Fitting a minibinder to the helices of FlgN

A helical surface that mixes aliphatic side chains with lysines and carboxylates poses a problem of balance. A partner can gain by covering the nonpolar carbon, but any charged or polar group that it strips of water generally needs a new contact in return. The target here is such a surface on the FlgN protein from Proteiniclasticum, and the partner is a 63-residue minibinder. All structures and outcomes below are computed, with each effect judged at a predicted interface and none measured.

Target sequence: MKSRIELLKEKRNLLLEAFEETQVDFKNPEECILAIAKNSGKIEEMKSLDEMLREMTSLSEEGERSLEEEIHKLLLGTKGNLEVIIKGLQKEKRVTTESMTDFARIKSIANSYVKTAQGPVFVDRDFE

Starting binder: SEEEDEEEFNEIVKEFLELYKENPDPEVAEFLKDYARFYAAVVGAEEEAEEFEEELEEIMEEQ

Predicted structure:
């Protein structure tokens, strides 16, 4: 049975990965699209952690406060990275035929990674 | 603040709906859904993301 601190560490680790993987060159649409595809699988795990944390009593212990502060900073950083990505794609412009071709290729690659992970898992795997 | 993040999300998604209407491609729609879901998970705007996805899917069915 996981403690609240263990769940907070898992959330922090998910967000650290999201923050790092969204540090992309906004002038490179392929990189931006891939970053979003890689991280879309983290959504269900994040929701599950938030549900479990919401059901737990928060005691505001020192270890918990430190993790929560770290999580908040990672949320802001990841939010900023996502805003850079979308503004970059908007400025690159209205989606063009060239962007469509790149998006289709990237999505095919992402689906291939999911397929090779087999077992019951289309969960939250990084593209390896 | 959560309220500011929700308002910001709503502004962004309105621009996306207009972008999709100008370039109605299913793969663009899939990217926009992935982005909206991820952004909403980060800032806590999941209800707004669900509303956006429903609206986008309705537009897609009209295509």
């Amino acid at each position: 049975m996981k403690s609240r601190i263990e769940l907070l560490k898992e959330k922090r680790n998910l967000l650290l990965e999201a923050f790092e993987e969204t540090q992309v060159d906004f002038k490179n649409p392929e990189e931006c699209i891939l970053a979003i595809a890689k991280n879309s699988g983290k959504i269900e795990e994040m929701k599950s952690l938030d549900e479990m944390l919401r059901e737990m009593t928060s005691l505001s212990e020192e270890g918990e406060r430190s993790l929560e502060e770290e999580i908040h900073k990672l949320l802001l950083g990841t939010k900023g990275n996502l805003e850079v990505i979308i503004k970059g794609l908007q400025k690159e412009k209205r989606v063009t035929t060239e962007s469509m071709t790149d998006f289709a290729r990237i999505k095919s690659i992402a689906n291939s990674y999911v397929k090779t992970a087999q077992g019951p898992v289309f969960v939250d795997r990084d593209f390896e | 603040s959560e309220e500011e993040d929700e308002e910001e999300f709503n502004e962004i998604v309105k621009e996306f709906l207009e972008l999709y209407k100008e370039n109605p491609d299913p793969e663009v729609a899939e990217f926009l859904k992935d982005y909206a879901r991820f952004y909403a998970a980060v800032v806590g705007a999941e209800e707004e993301a669900e509303e956006f996805e429903e609206e986008l899917e309705e537009i897609m069915e009209e295509q």

The binder's second helix supplies most of the starting interface, laying F31, Y35, F38 and Y39 against the target, while its first helix adds contacts alongside. Each variant is built on the current lead, the best design so far, and compared with it.

The change F38→A is predicted to weaken binding. Binder F38 lies against the target's A18, N39, I43, T78 and L82, and with alanine there the complex has no reliable modelled arrangement. A methyl group presumably leaves empty much of the space that the ring fills.

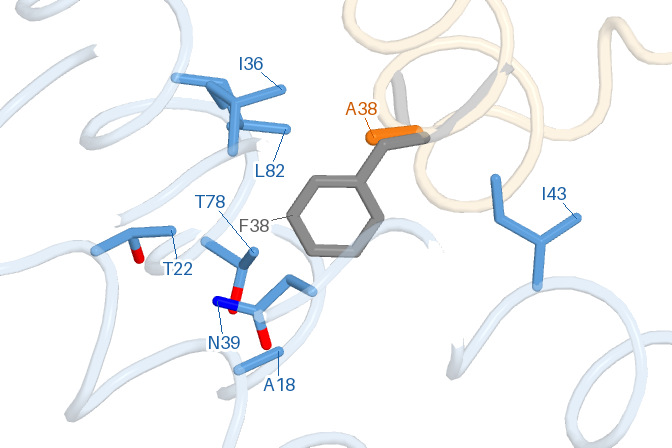
F38→A laid onto the earlier pose near target A18, N39, I43, T78 and L82, with the old side chain gray, the new one orange and target residues blue. Here and below, any dashes link polar atoms that lie close in one sampled model; the discussion ignores those that don't recur across predictions.

With D5→Y/F38→S, predicted binding is weaker. Binder D5 only grazes target K79, whereas serine puts a small polar group in place of the well-packed F38. The variant cannot be docked with confidence. Loss of the ring is the likelier cause, though the two changes are not separated.

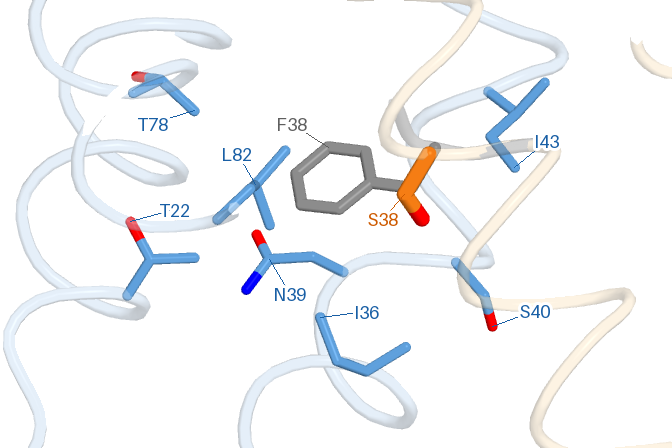
F38→S laid onto the earlier pose near target N39, I43, T78 and L82.

The pair E30→W/Y39→N is predicted to weaken binding. In the lead, binder E30 forms a salt bridge with target K107, and binder Y39 rests on target K79 and L82 while hydrogen bonding to E83. Tryptophan has no charge and asparagine has far less reach, so either could explain why no dependable pose emerges.

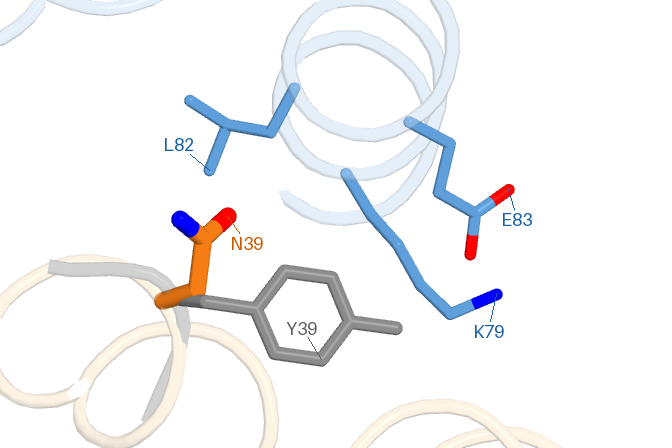
Y39→N laid onto the earlier pose near target K79, L82 and E83.

Making F31→M/F38→L lowers the predicted binding strength. Binder F31 normally sits among the target's I33, I36, L89 and F103. Both replacements are hydrophobic, yet the binder's placement becomes uncertain, which suggests that ring size or shape matters at one or both positions.

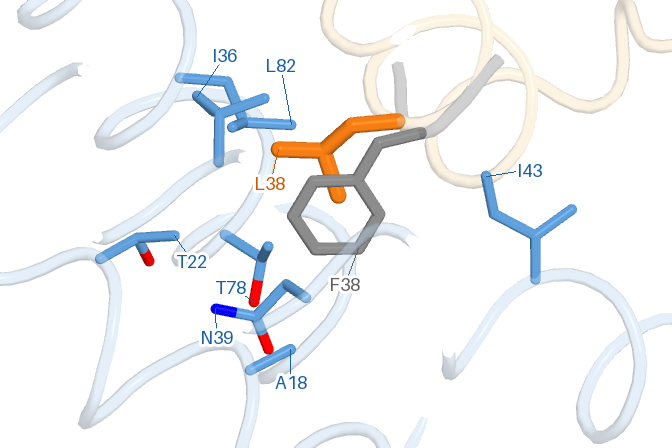
F38→L laid onto the earlier pose near target A18, N39, I43, T78 and L82.

Y35→E is also predicted to weaken binding. Binder Y35 covers the target's I36, L82 and I86 and hydrogen bonds to the backbone of L82. Glutamate would bring a charge into these nonpolar surroundings, probably at a high cost in lost hydration, and the model finds no trustworthy fit. The starting design remains the lead.

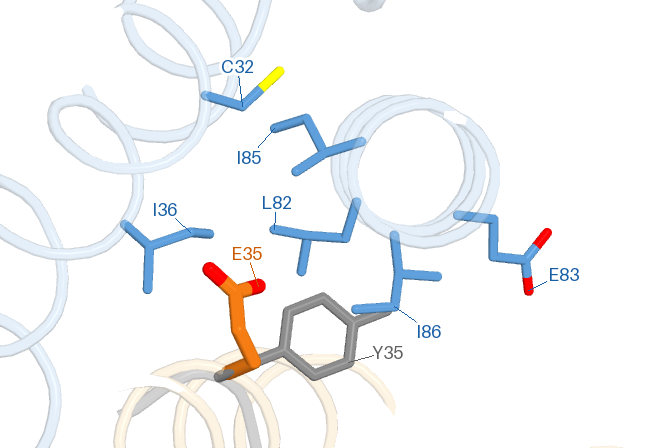
Y35→E laid onto the earlier pose near target I36, L82 and I86.

The combination E15→D/A41→Y is predicted to strengthen binding greatly. Binder D15 keeps the glutamate's hydrogen bond to target Q90. At binder position 41, alanine touches only target I43, whereas tyrosine reaches M46 and K47 and hydrogen bonds to D50. The binder shifts, its D34 gaining a hydrogen bond to target S40 and its V42 leaving target T78. The tyrosine's broader coverage is a plausible source of the gain, but the changes arrive together. Both carry forward in the new lead.

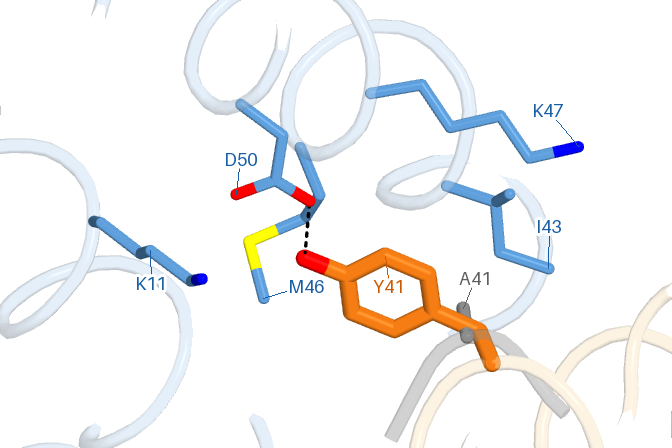
A41→Y near target I43, M46, K47 and D50.

L19→F is predicted to strengthen binding. The leucine, in the binder's first helix, only brushes target M100, while phenylalanine packs against it. A larger ring appears to close the gap to the methionine, a flexible side chain that suits aromatic neighbours. The pose adjusts and binder E27 loses contact with target K107. This variant becomes the current lead.

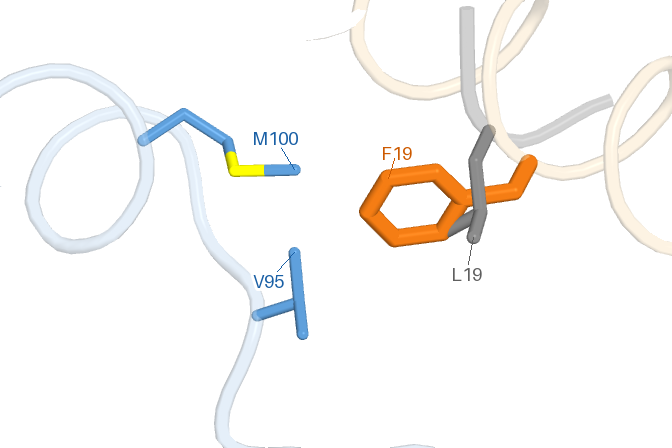
L19→F near target V95 and M100.

Reversing an earlier change with D15→E weakens predicted binding. In the current lead, binder D15 hardly reaches target Q90. Glutamate restores the hydrogen bond, and binder E8 gains a salt bridge with target K87, so the contacts do not explain the loss. The result does caution against giving Y41 all the credit for the earlier gain.

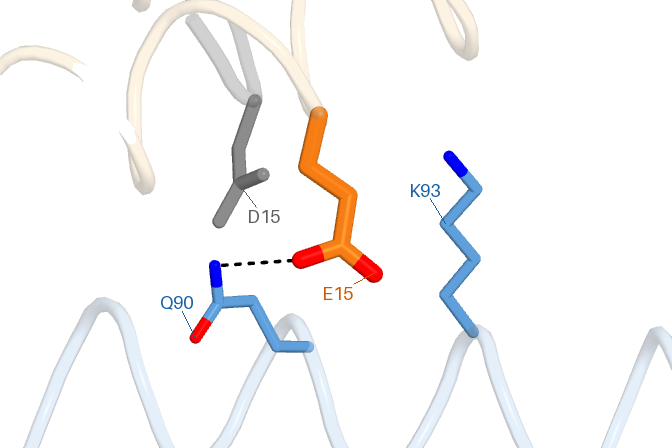
D15→E near target Q90 and K93.

For E30→Y, the prediction is weaker binding. Binder E30 has no persistent target contact in this lead, and tyrosine merely skims target K107. Binder F31 gains packing on target M100. The new ring finds little to cover, but these contacts give no clear reason for a decline.

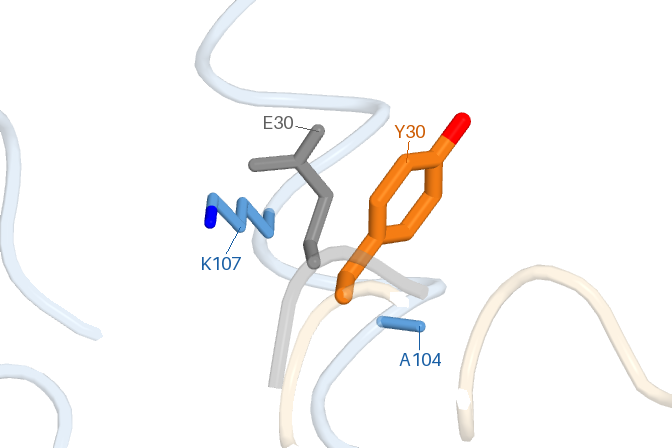
E30→Y near target A104 and K107.

Together, Y35→A/Y41→I are predicted to weaken binding. Alanine at binder position 35 keeps contact with target I36 but gives up L82 and I86, along with the backbone hydrogen bond. Isoleucine at 41 packs on target I43, M46 and K47 without bonding to D50. The binder moves, bringing its N23 and E27 to target T97 and T101 and breaking the bond from its D34 to target S40. The new contacts apparently fail to make up for the losses.

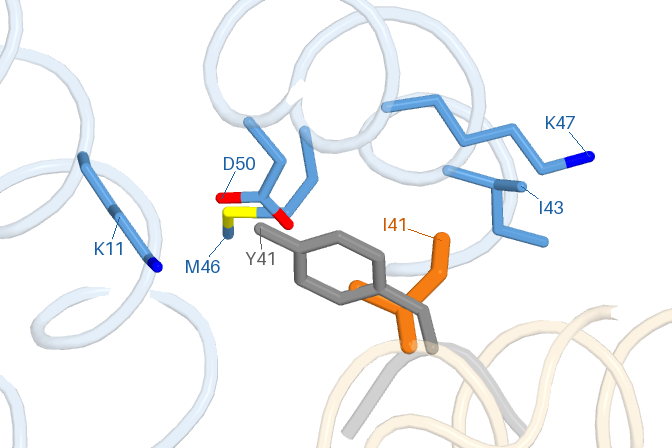
Y41→I near target I43, M46, K47 and D50.

A large drop in predicted binding follows Y35→R. The tyrosine's packing and backbone hydrogen bond give way to a complex with no credible pose. Both arginine and glutamate fare poorly here, suggesting that the patch around target I36, L82 and I86 rejects charge of either sign in place of the ring.

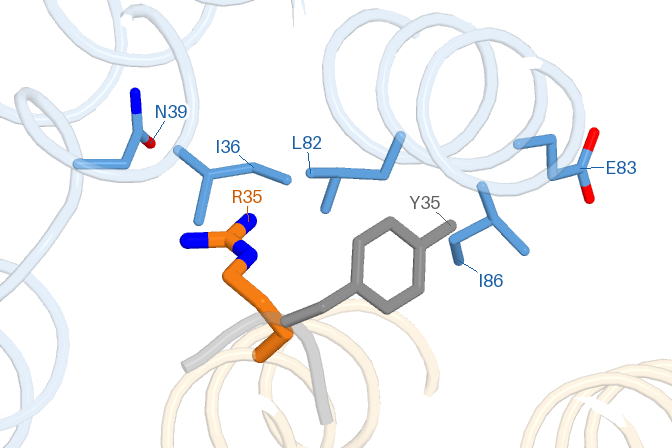
Y35→R near target I36, L82 and I86.

Y41→F/V43→F is predicted to weaken binding sharply. The first change removes the hydroxyl that bonds to target D50, and the second puts a bulky ring where binder V43 meets target K79. No settled placement results. Crowding at position 43 is one possible cause, but this pair cannot distinguish it from an effect at 41.

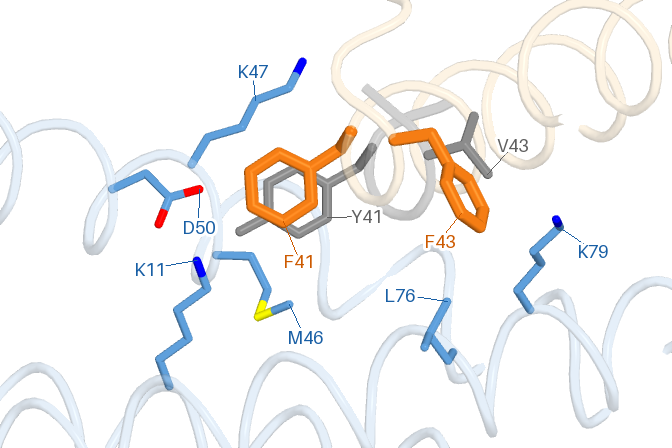
Y41→F/V43→F near target M46, K47, D50 and K79.

On its own, Y41→V leaves predicted binding about the same. Valine still packs on target M46 and K47, though the bond to D50 disappears. As the pose shifts, binder D34 lets go of target S40, binder N23 hydrogen bonds to target T97, and binder E27 meets target T101 and the backbone of A104. The D50 bond therefore seems dispensable when packing remains and other contacts can form. The lead keeps Y41.

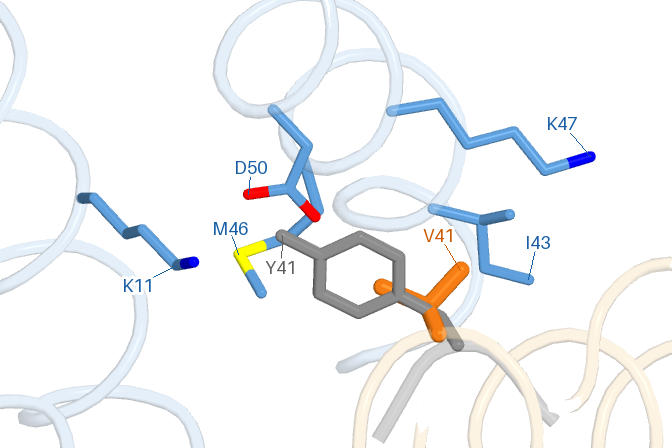
Y41→V near target M46, K47 and D50.

With Y35→A/A49→L, binding is predicted to be much weaker. Binder A35 makes only a marginal contact with target I36, and position 49, in the binder's third helix, stays clear of the target with either side chain. A new salt bridge from binder E46 to target K47 does not offset the loss. The missing tyrosine is the likely cause, although an indirect effect of the leucine cannot be excluded.

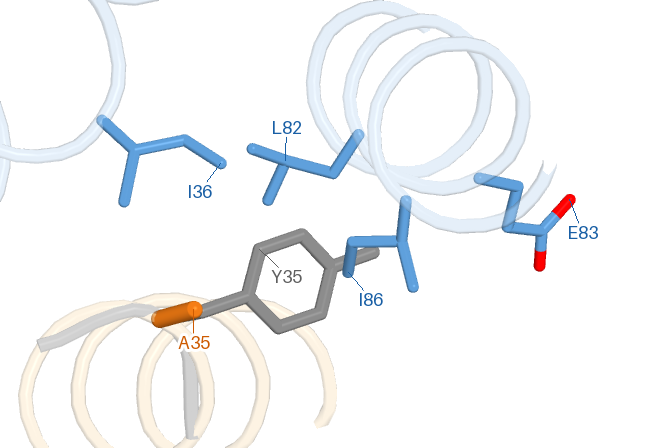
Y35→A near target I36, L82 and I86.

E30→D makes no appreciable difference to predicted binding. Where the glutamate has no lasting contact, binder D30 lies against target K107 and forms a hydrogen bond with it involving the backbone. Such a contact may gain little over solvation by water. The lead retains E30.

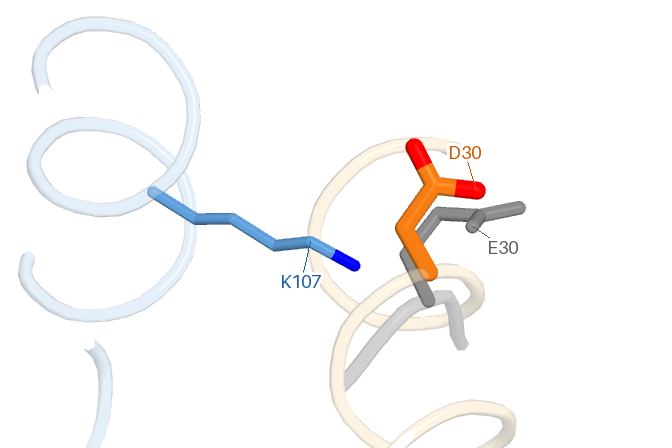
E30→D near target K107.

Predicted binding is essentially unchanged by N23→H. Binder N23, in the loop between the first two helices, does not steadily engage the target in this lead, and histidine only just reaches target T97. Little is gained or lost, and the asparagine stays.

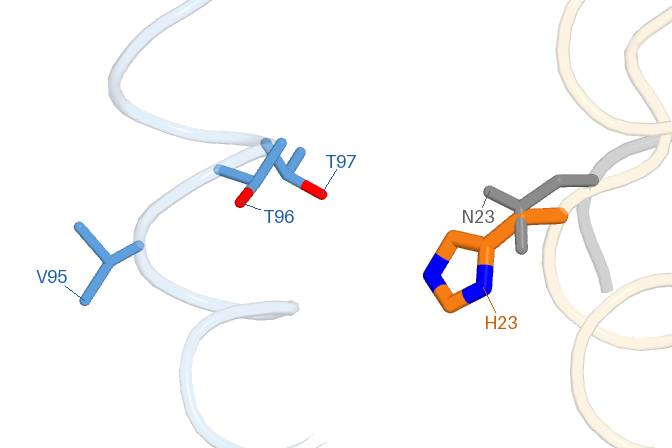
N23→H near target V95, T96 and T97.

D15→I is predicted to strengthen binding. In place of the aspartate's glancing contact with target Q90, isoleucine packs on both I86 and Q90. The binder shifts, and its N23 now rests on target V95 and hydrogen bonds to the backbones of K93 and V95. Binder D5 loses a salt bridge with target K79, and binder D34 its bond to target S40. Nonpolar packing seems to serve position 15 better than either acidic side chain does, perhaps helped by the new loop contacts. This variant becomes the lead.

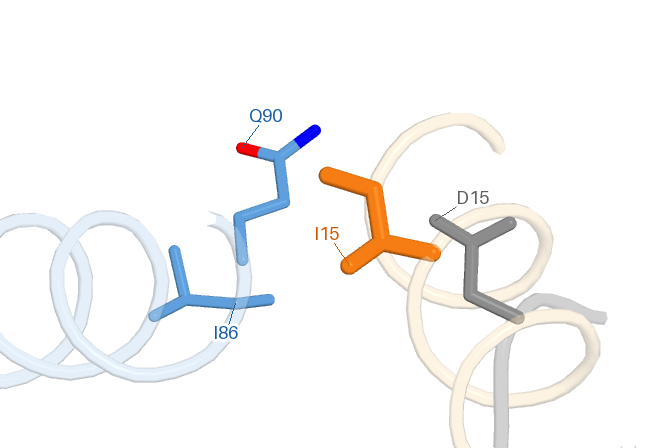
D15→I near target I86 and Q90.

The best design overall carries E15→I/L19→F/A41→Y. Its interface is modelled with confidence, and it is predicted to bind far more strongly than the starting design.

Final binder: SEEEDEEEFNEIVKIFLEFYKENPDPEVAEFLKDYARFYAYVVGAEEEAEEFEEELEEIMEEQ

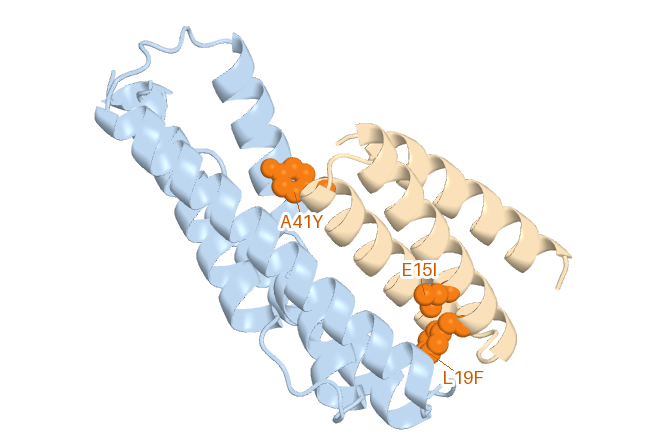
The final complex, with the target pale blue, the binder pale orange and the side chains that differ from the start shown as orange spheres.

The predictions favor an aromatic core on the binder's second helix. Y35 covers the target's I36, L82, I85, I86 and L89 and hydrogen bonds to its backbone, while F38 fills the space bounded by target A18, T22, N39, I43, T78 and L82. Every variant that replaces either is predicted to bind more weakly. Binder F31, against target I33, I36, L89, M100 and F103, and binder Y39, against target L82 and E83, also look worth keeping, though each is changed only in a pair.

Around that core, the predictions favor wider nonpolar contact: isoleucine at binder position 15 for target I86 and Q90, phenylalanine at 19, which finally rests on target K93 and V95, and a side chain at 41 that reaches target M46 and K47, where tyrosine and valine perform similarly. Polar contacts border this surface, with binder N23 on the target's loop backbone and binder E8, E30 and D34 pairing with target K79 or K107. The predictions disfavor charge at 35, smaller side chains at 35 or 38, tyrosine at 30, and phenylalanines introduced at 41 and 43 together. An added hydrogen bond or salt bridge alone is no assurance of stronger predicted binding.